Minibinder variants against Porphyromonas adenosylhomocysteine nucleosidase

Target sequence: MFPSIVLLCAMSKERMAIHSAIEALAPAVKLVERTLVEEKPFASYRYTLRIEGHQTEWTFHLLETGIGKVHAALATQLAIVRYQPQLLVNVGVSGGLYAGAQVGDLCLSTAYRYHDVWCGEGNERGQVQGMPAQYSADATAMATVAKQLRIPLHEGLLLCGDTFIPEADHLRAFAQQYPDLVAVDMESAAIAQTAYLYHTPLVSLRIVSDTPLTSQDHSKQYASFWQQRASALAPFADAMRIICTLAGSL

Starting binder, 65 residues: MINLQNVTDEELEALFEEFTLTKDTERKDAKTGLTDLEEEKRLFKAKIQRAKDAGNTDPAFLDYY

The site on this nucleosidase has two adjoining parts. One is helical, with target residues S12, K13, R15, M16, A17, H19, S20 and E23 alongside Y222, W226 and R229. The other is built from strands and includes target L31 through V37, Y45 and E64. The starting binder meets them with the end of its first helix, the long loop that follows, its second helix and its C-terminus.

Nothing here is measured in a lab: the structures are predicted, and each effect is judged from the computed interface. Every design is compared with the reference, meaning the best design so far, which is initially the starting binder.

1. The edit D36H is in the binder's second helix, where the aspartate hydrogen bonds to target H19 and forms a salt bridge with target R34, close to the like charge of target E23. The predicted grip on the target loosens. The variant has no reliable pose, so its contacts are unknown. Losing the salt bridge may cost more than relieving the repulsion gains.

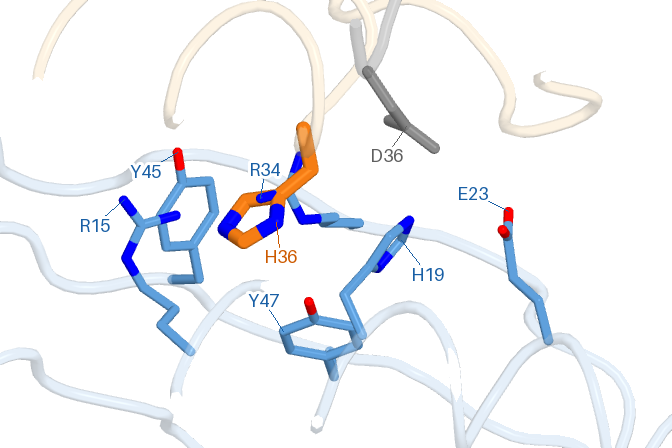
D36H laid onto the reference pose near target H19, E23 and R34, with the old side chain gray, the new one orange and target residues blue. Each close-up shows one of several predicted models, with close polar atoms joined by dashes; the discussion ignores those that don't recur across predictions.

2. E39I replaces a glutamate in the binder's second helix that pairs with target R34 and lies against target L36 and Y45. With it in the sequence, expected affinity is lower. The binder cannot be placed with confidence. Isoleucine could offer hydrophobic contact, but it probably cannot make up for the missing carboxylate.

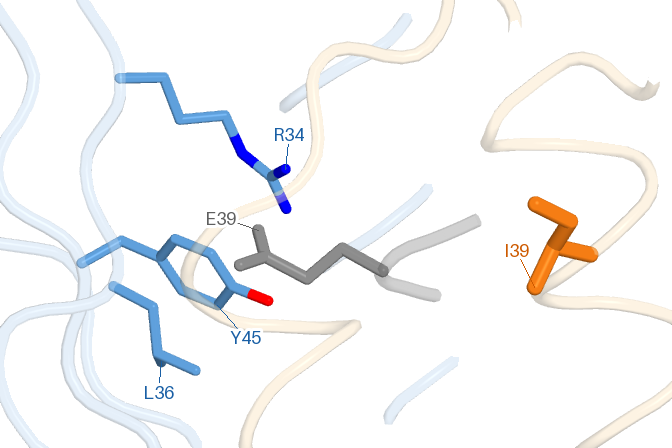
E39I laid onto the reference pose, with target R34, L36 and Y45.

3. D29M is in the binder's long loop, where the aspartate rests on target T35 and hydrogen bonds to the backbone of target L36. Against the reference, the variant is predicted to bind more weakly. Its placement is uncertain, but methionine is a poor substitute for a short hydrogen bond acceptor, so the loop may lose an anchor.

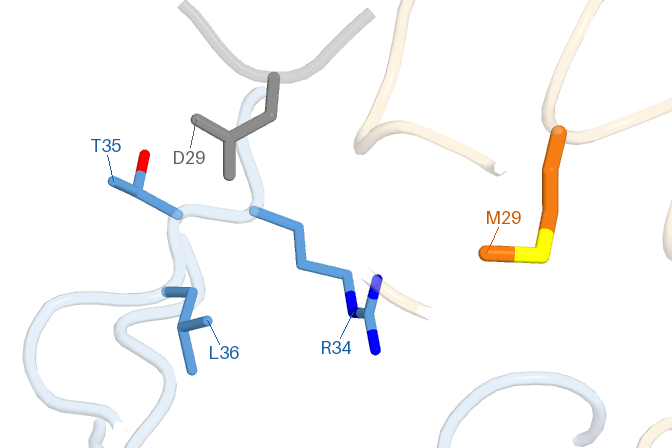
D29M laid onto the reference pose, with target R34, T35 and L36.

4. T20R changes the start of the binder loop, where the threonine makes a backbone hydrogen bond to target R229. What it does, basically, is reduce modelled binding. No dependable pose emerges. A long, positive side chain beside the target's arginine is a plausible source of trouble.

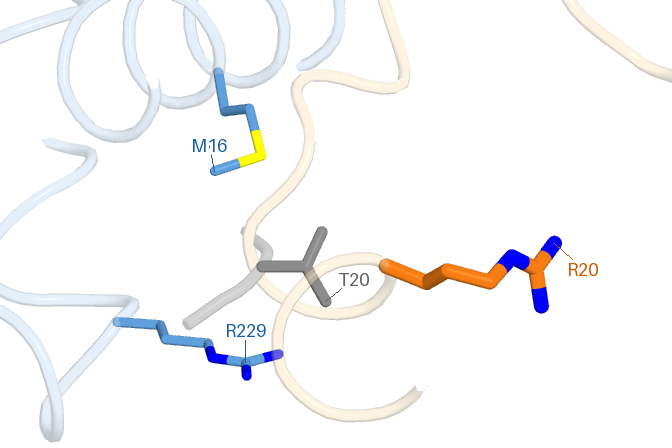
T20R laid onto the reference pose, with target M16 and R229.

5. E39Y puts an aromatic ring in place of the binder glutamate that contacts target R34, L36 and Y45. Predicted binding deteriorates. The complex is too uncertain to read contacts from, though tyrosine, like isoleucine, lacks the acidic group this spot seems to prefer.

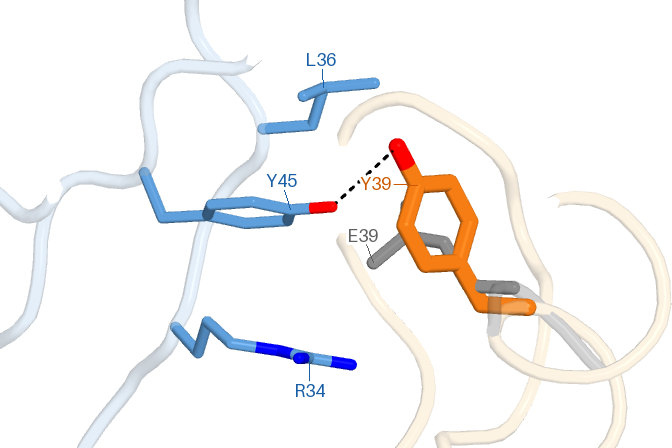
E39Y with target R34, L36 and Y45.

6. L21R alters a binder loop leucine that nestles among target M16, A17, W226 and R229 and makes a backbone hydrogen bond to target S20. The computed grip is loosened. There is no trustworthy pose, and the likely problem is a charge pushed into a largely nonpolar pocket.

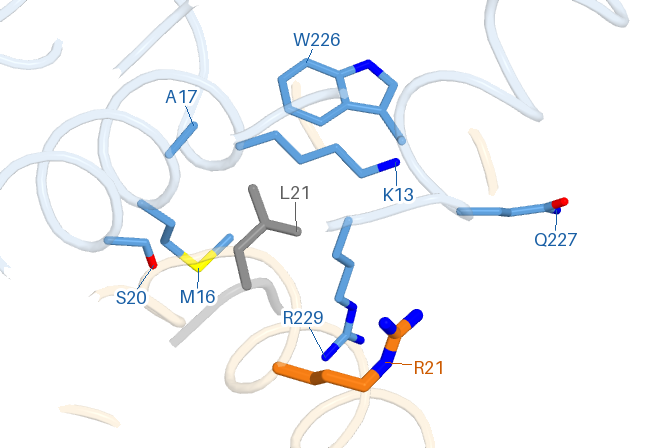
L21R laid onto the reference pose, with target M16, A17, S20, W226 and R229.

7. F19Y adds a hydroxyl to the ring at the end of the binder's first helix, which leans on target K13. Once it is in, predicted affinity is lower. The binding mode is unresolved, so contacts do not explain this. The hydroxyl may be awkward to accommodate without a hydrogen bond partner.

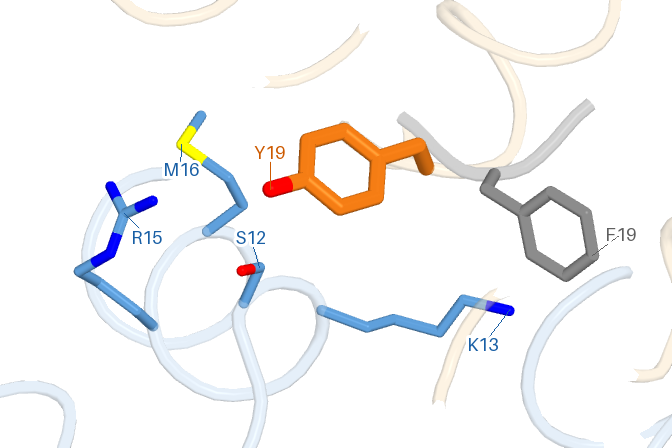
F19Y with target S12, K13, R15 and M16.

8. L21M swaps the binder leucine lying against target M16, A17, W226 and R229 for another hydrophobic residue. The variant is expected to bind more weakly than the reference. It has no convincing pose. Taken with L21R, this suggests that the pocket favors leucine's compact, branched shape over longer, flexible chains.

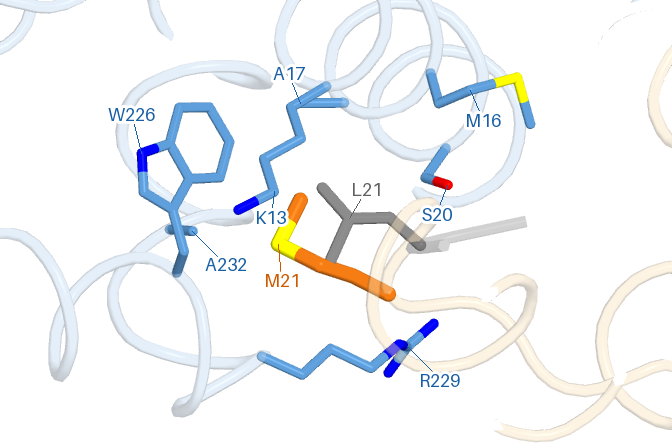
L21M with target M16, A17, W226 and R229.

9. R27K keeps the positive charge at a binder loop position that touches target L31. Its effect is to reduce predicted binding. The variant cannot be reliably positioned. Since the charge is unchanged, arginine's reach or its flat guanidinium group may be what matters.

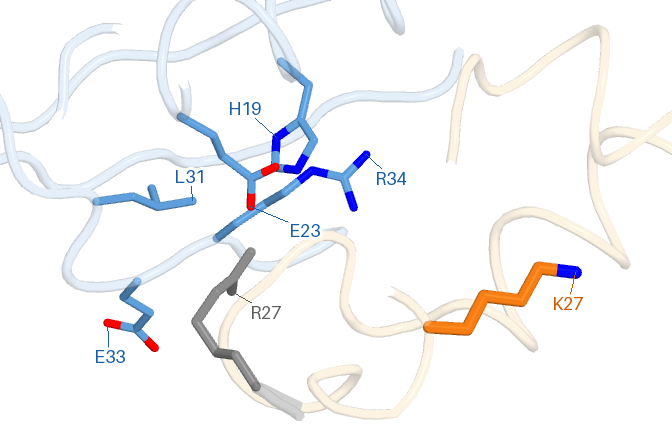
R27K laid onto the reference pose, with target E23, L31 and E33.

10. T22V exchanges a hydroxyl for a methyl on a binder loop residue that only grazes target M16, H19 and S20. Modelled binding improves greatly, and this design becomes the reference. The valine packs against target M16 and H19, while binder K31 gains a hydrogen bond to the backbone of target V37. A nonpolar side chain of the same size probably sits better on this helix and may help the rest of the loop settle.

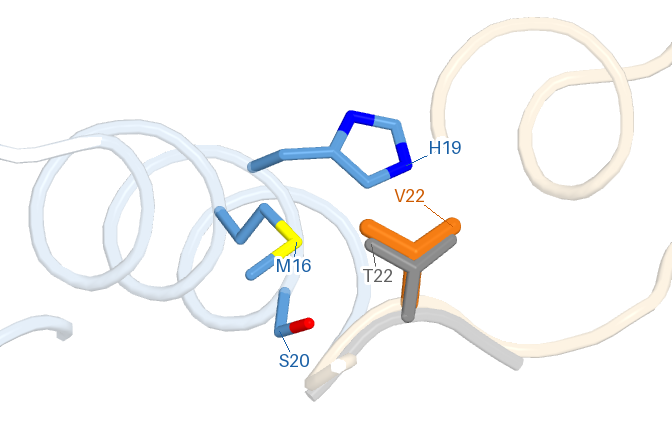
T22V with target M16, H19 and S20.

11. K47D reverses a charge in the binder's second helix, where the lysine hydrogen bonds to target S12 and forms a salt bridge with target E64. The predicted grip stays about as it was, and the edit is not kept. The aspartate loses both interactions and sits near the like charge of target E64, while binder D36 and Y65 gain packing on target H19 and S12, respectively. Those gains may compensate, or the lysine's contacts may simply be worth little.

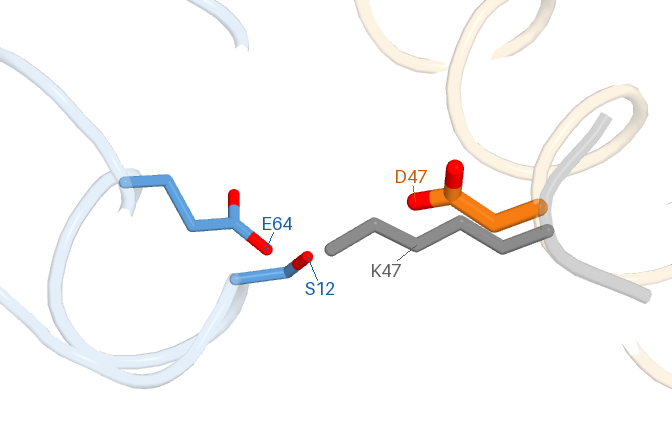
K47D with target S12 and E64.

12. A30P is in the binder loop, where the alanine just brushes target E33. With proline there, expected affinity is higher, so the edit joins T22V in the reference. The ring now rests on target E33. Proline also restricts the backbone, which may hold the loop in its bound shape.

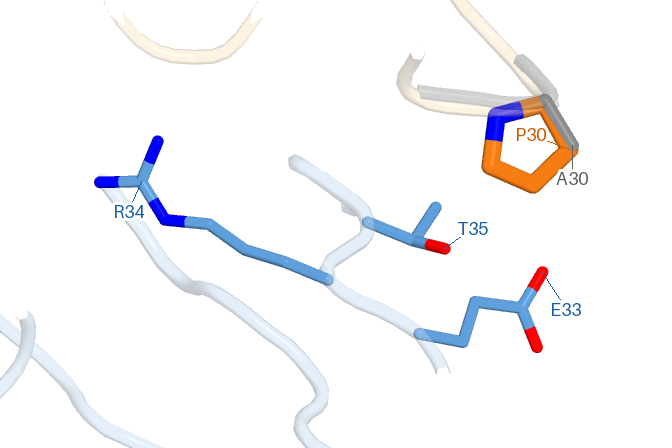
A30P with target E33, R34 and T35.

13. E39Y is now made on the reference carrying T22V and A30P, where the binder glutamate pairs with target R34, packs against target L36 and Y45, and hydrogen bonds to that tyrosine. The variant is predicted to bind far more weakly. The new ring keeps the packing but makes neither polar interaction. Binder L43 also loses contact with target E39 and Y45, and binder K47 loses its salt bridge to target E64. The likely cause is the missing carboxylate, perhaps compounded by a bulky ring shifting the helix.

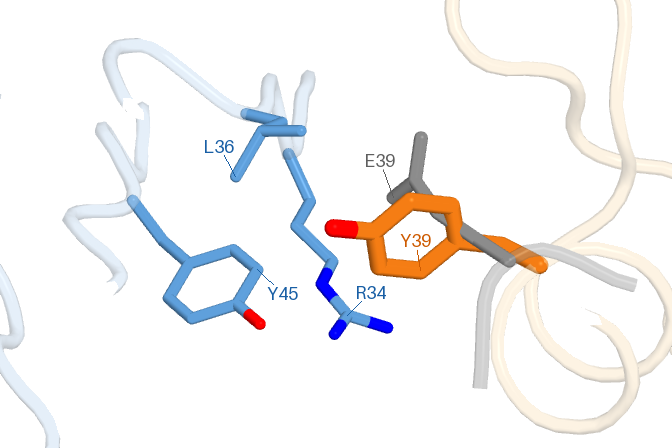
E39Y with target R34, L36 and Y45.

14. Y65M changes the binder's C-terminal residue, which shares a backbone-to-backbone hydrogen bond with target S12. What this does is boost computed binding, and the edit is carried into the reference. The methionine's backbone bonds to the backbones of both target S12 and K13. The benefit is probably indirect, with a slimmer side chain letting the terminus seat more closely.

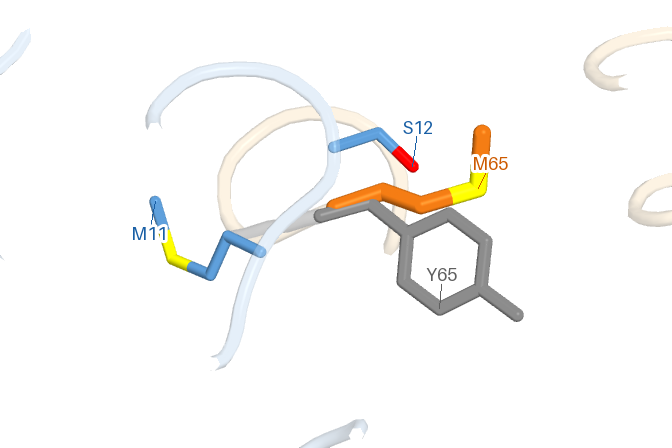
Y65M with target M11 and S12.

15. T20D puts an acid at the binder loop position that makes a backbone hydrogen bond to target R229. Predicted binding deteriorates, so threonine stays. The aspartate touches target R229 but loses the hydrogen bond and forms no salt bridge. Binder F16 gains contact with target M16, while binder F19 comes off target S12 and binder L21 off target A17. Since both arginine and aspartate fare worse here, local loop geometry seems more important than charge.

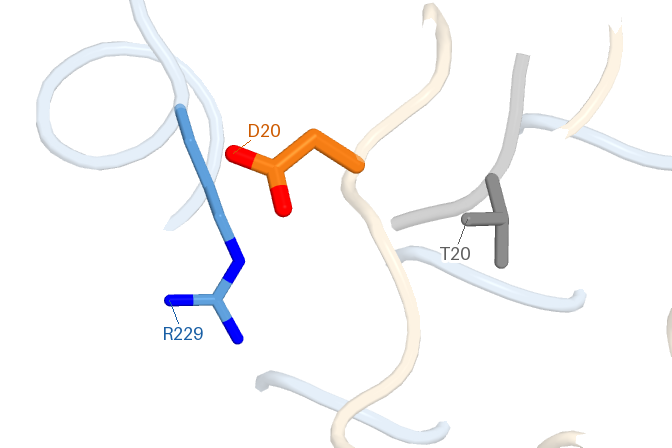
T20D with target R229, the old binder laid onto the new pose.

The best design overall carries T22V, A30P and Y65M. It has a confidently modelled interface and is predicted to bind far better than the start.

Final sequence: MINLQNVTDEELEALFEEFTLVKDTERKDPKTGLTDLEEEKRLFKAKIQRAKDAGNTDPAFLDYM

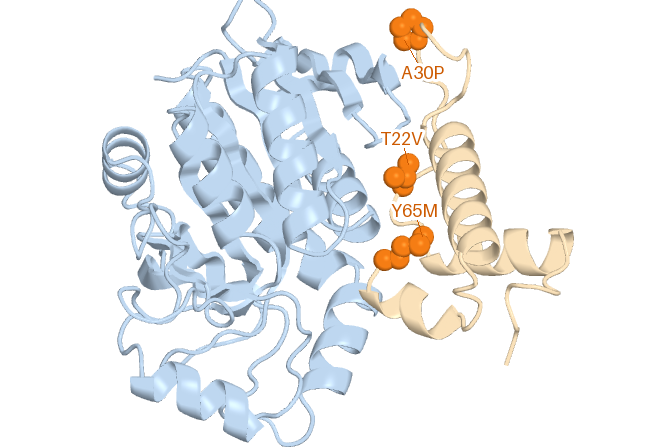
The whole final complex, with the target pale blue, the binder pale orange and the side chains that differ from the start as orange spheres.

On the helical part of the site, the predictions favor a closely fitted hydrophobic cluster. Binder F19, L21 and V22 gather around target M16, with the leucine reaching target W226. Valine at binder position 22 gives the largest predicted gain, and threonine at 20 keeps the backbone bond to target R229. Avoid charges at 20 and 21, and be wary even of mild swaps such as F19Y or L21M.

Along the strands, the predictions favor arginine at binder position 27, which in the final model touches target L31 and pairs with target E23. They also favor aspartate at 29, bonding to the target backbone, and proline at 30 against target E33.

In the binder's second helix, acids are preferred at 36 and 39, near target R34, and the neutral replacements tried there all fare worse. In the final model binder D36 and E40 make the salt bridges to that arginine, while binder E39 hydrogen bonds to target Y45. Binder position 47 is more forgiving and tolerates a charge reversal. At the C-terminus, the predictions favor methionine over tyrosine, with its backbone bonded to target S12 and K13.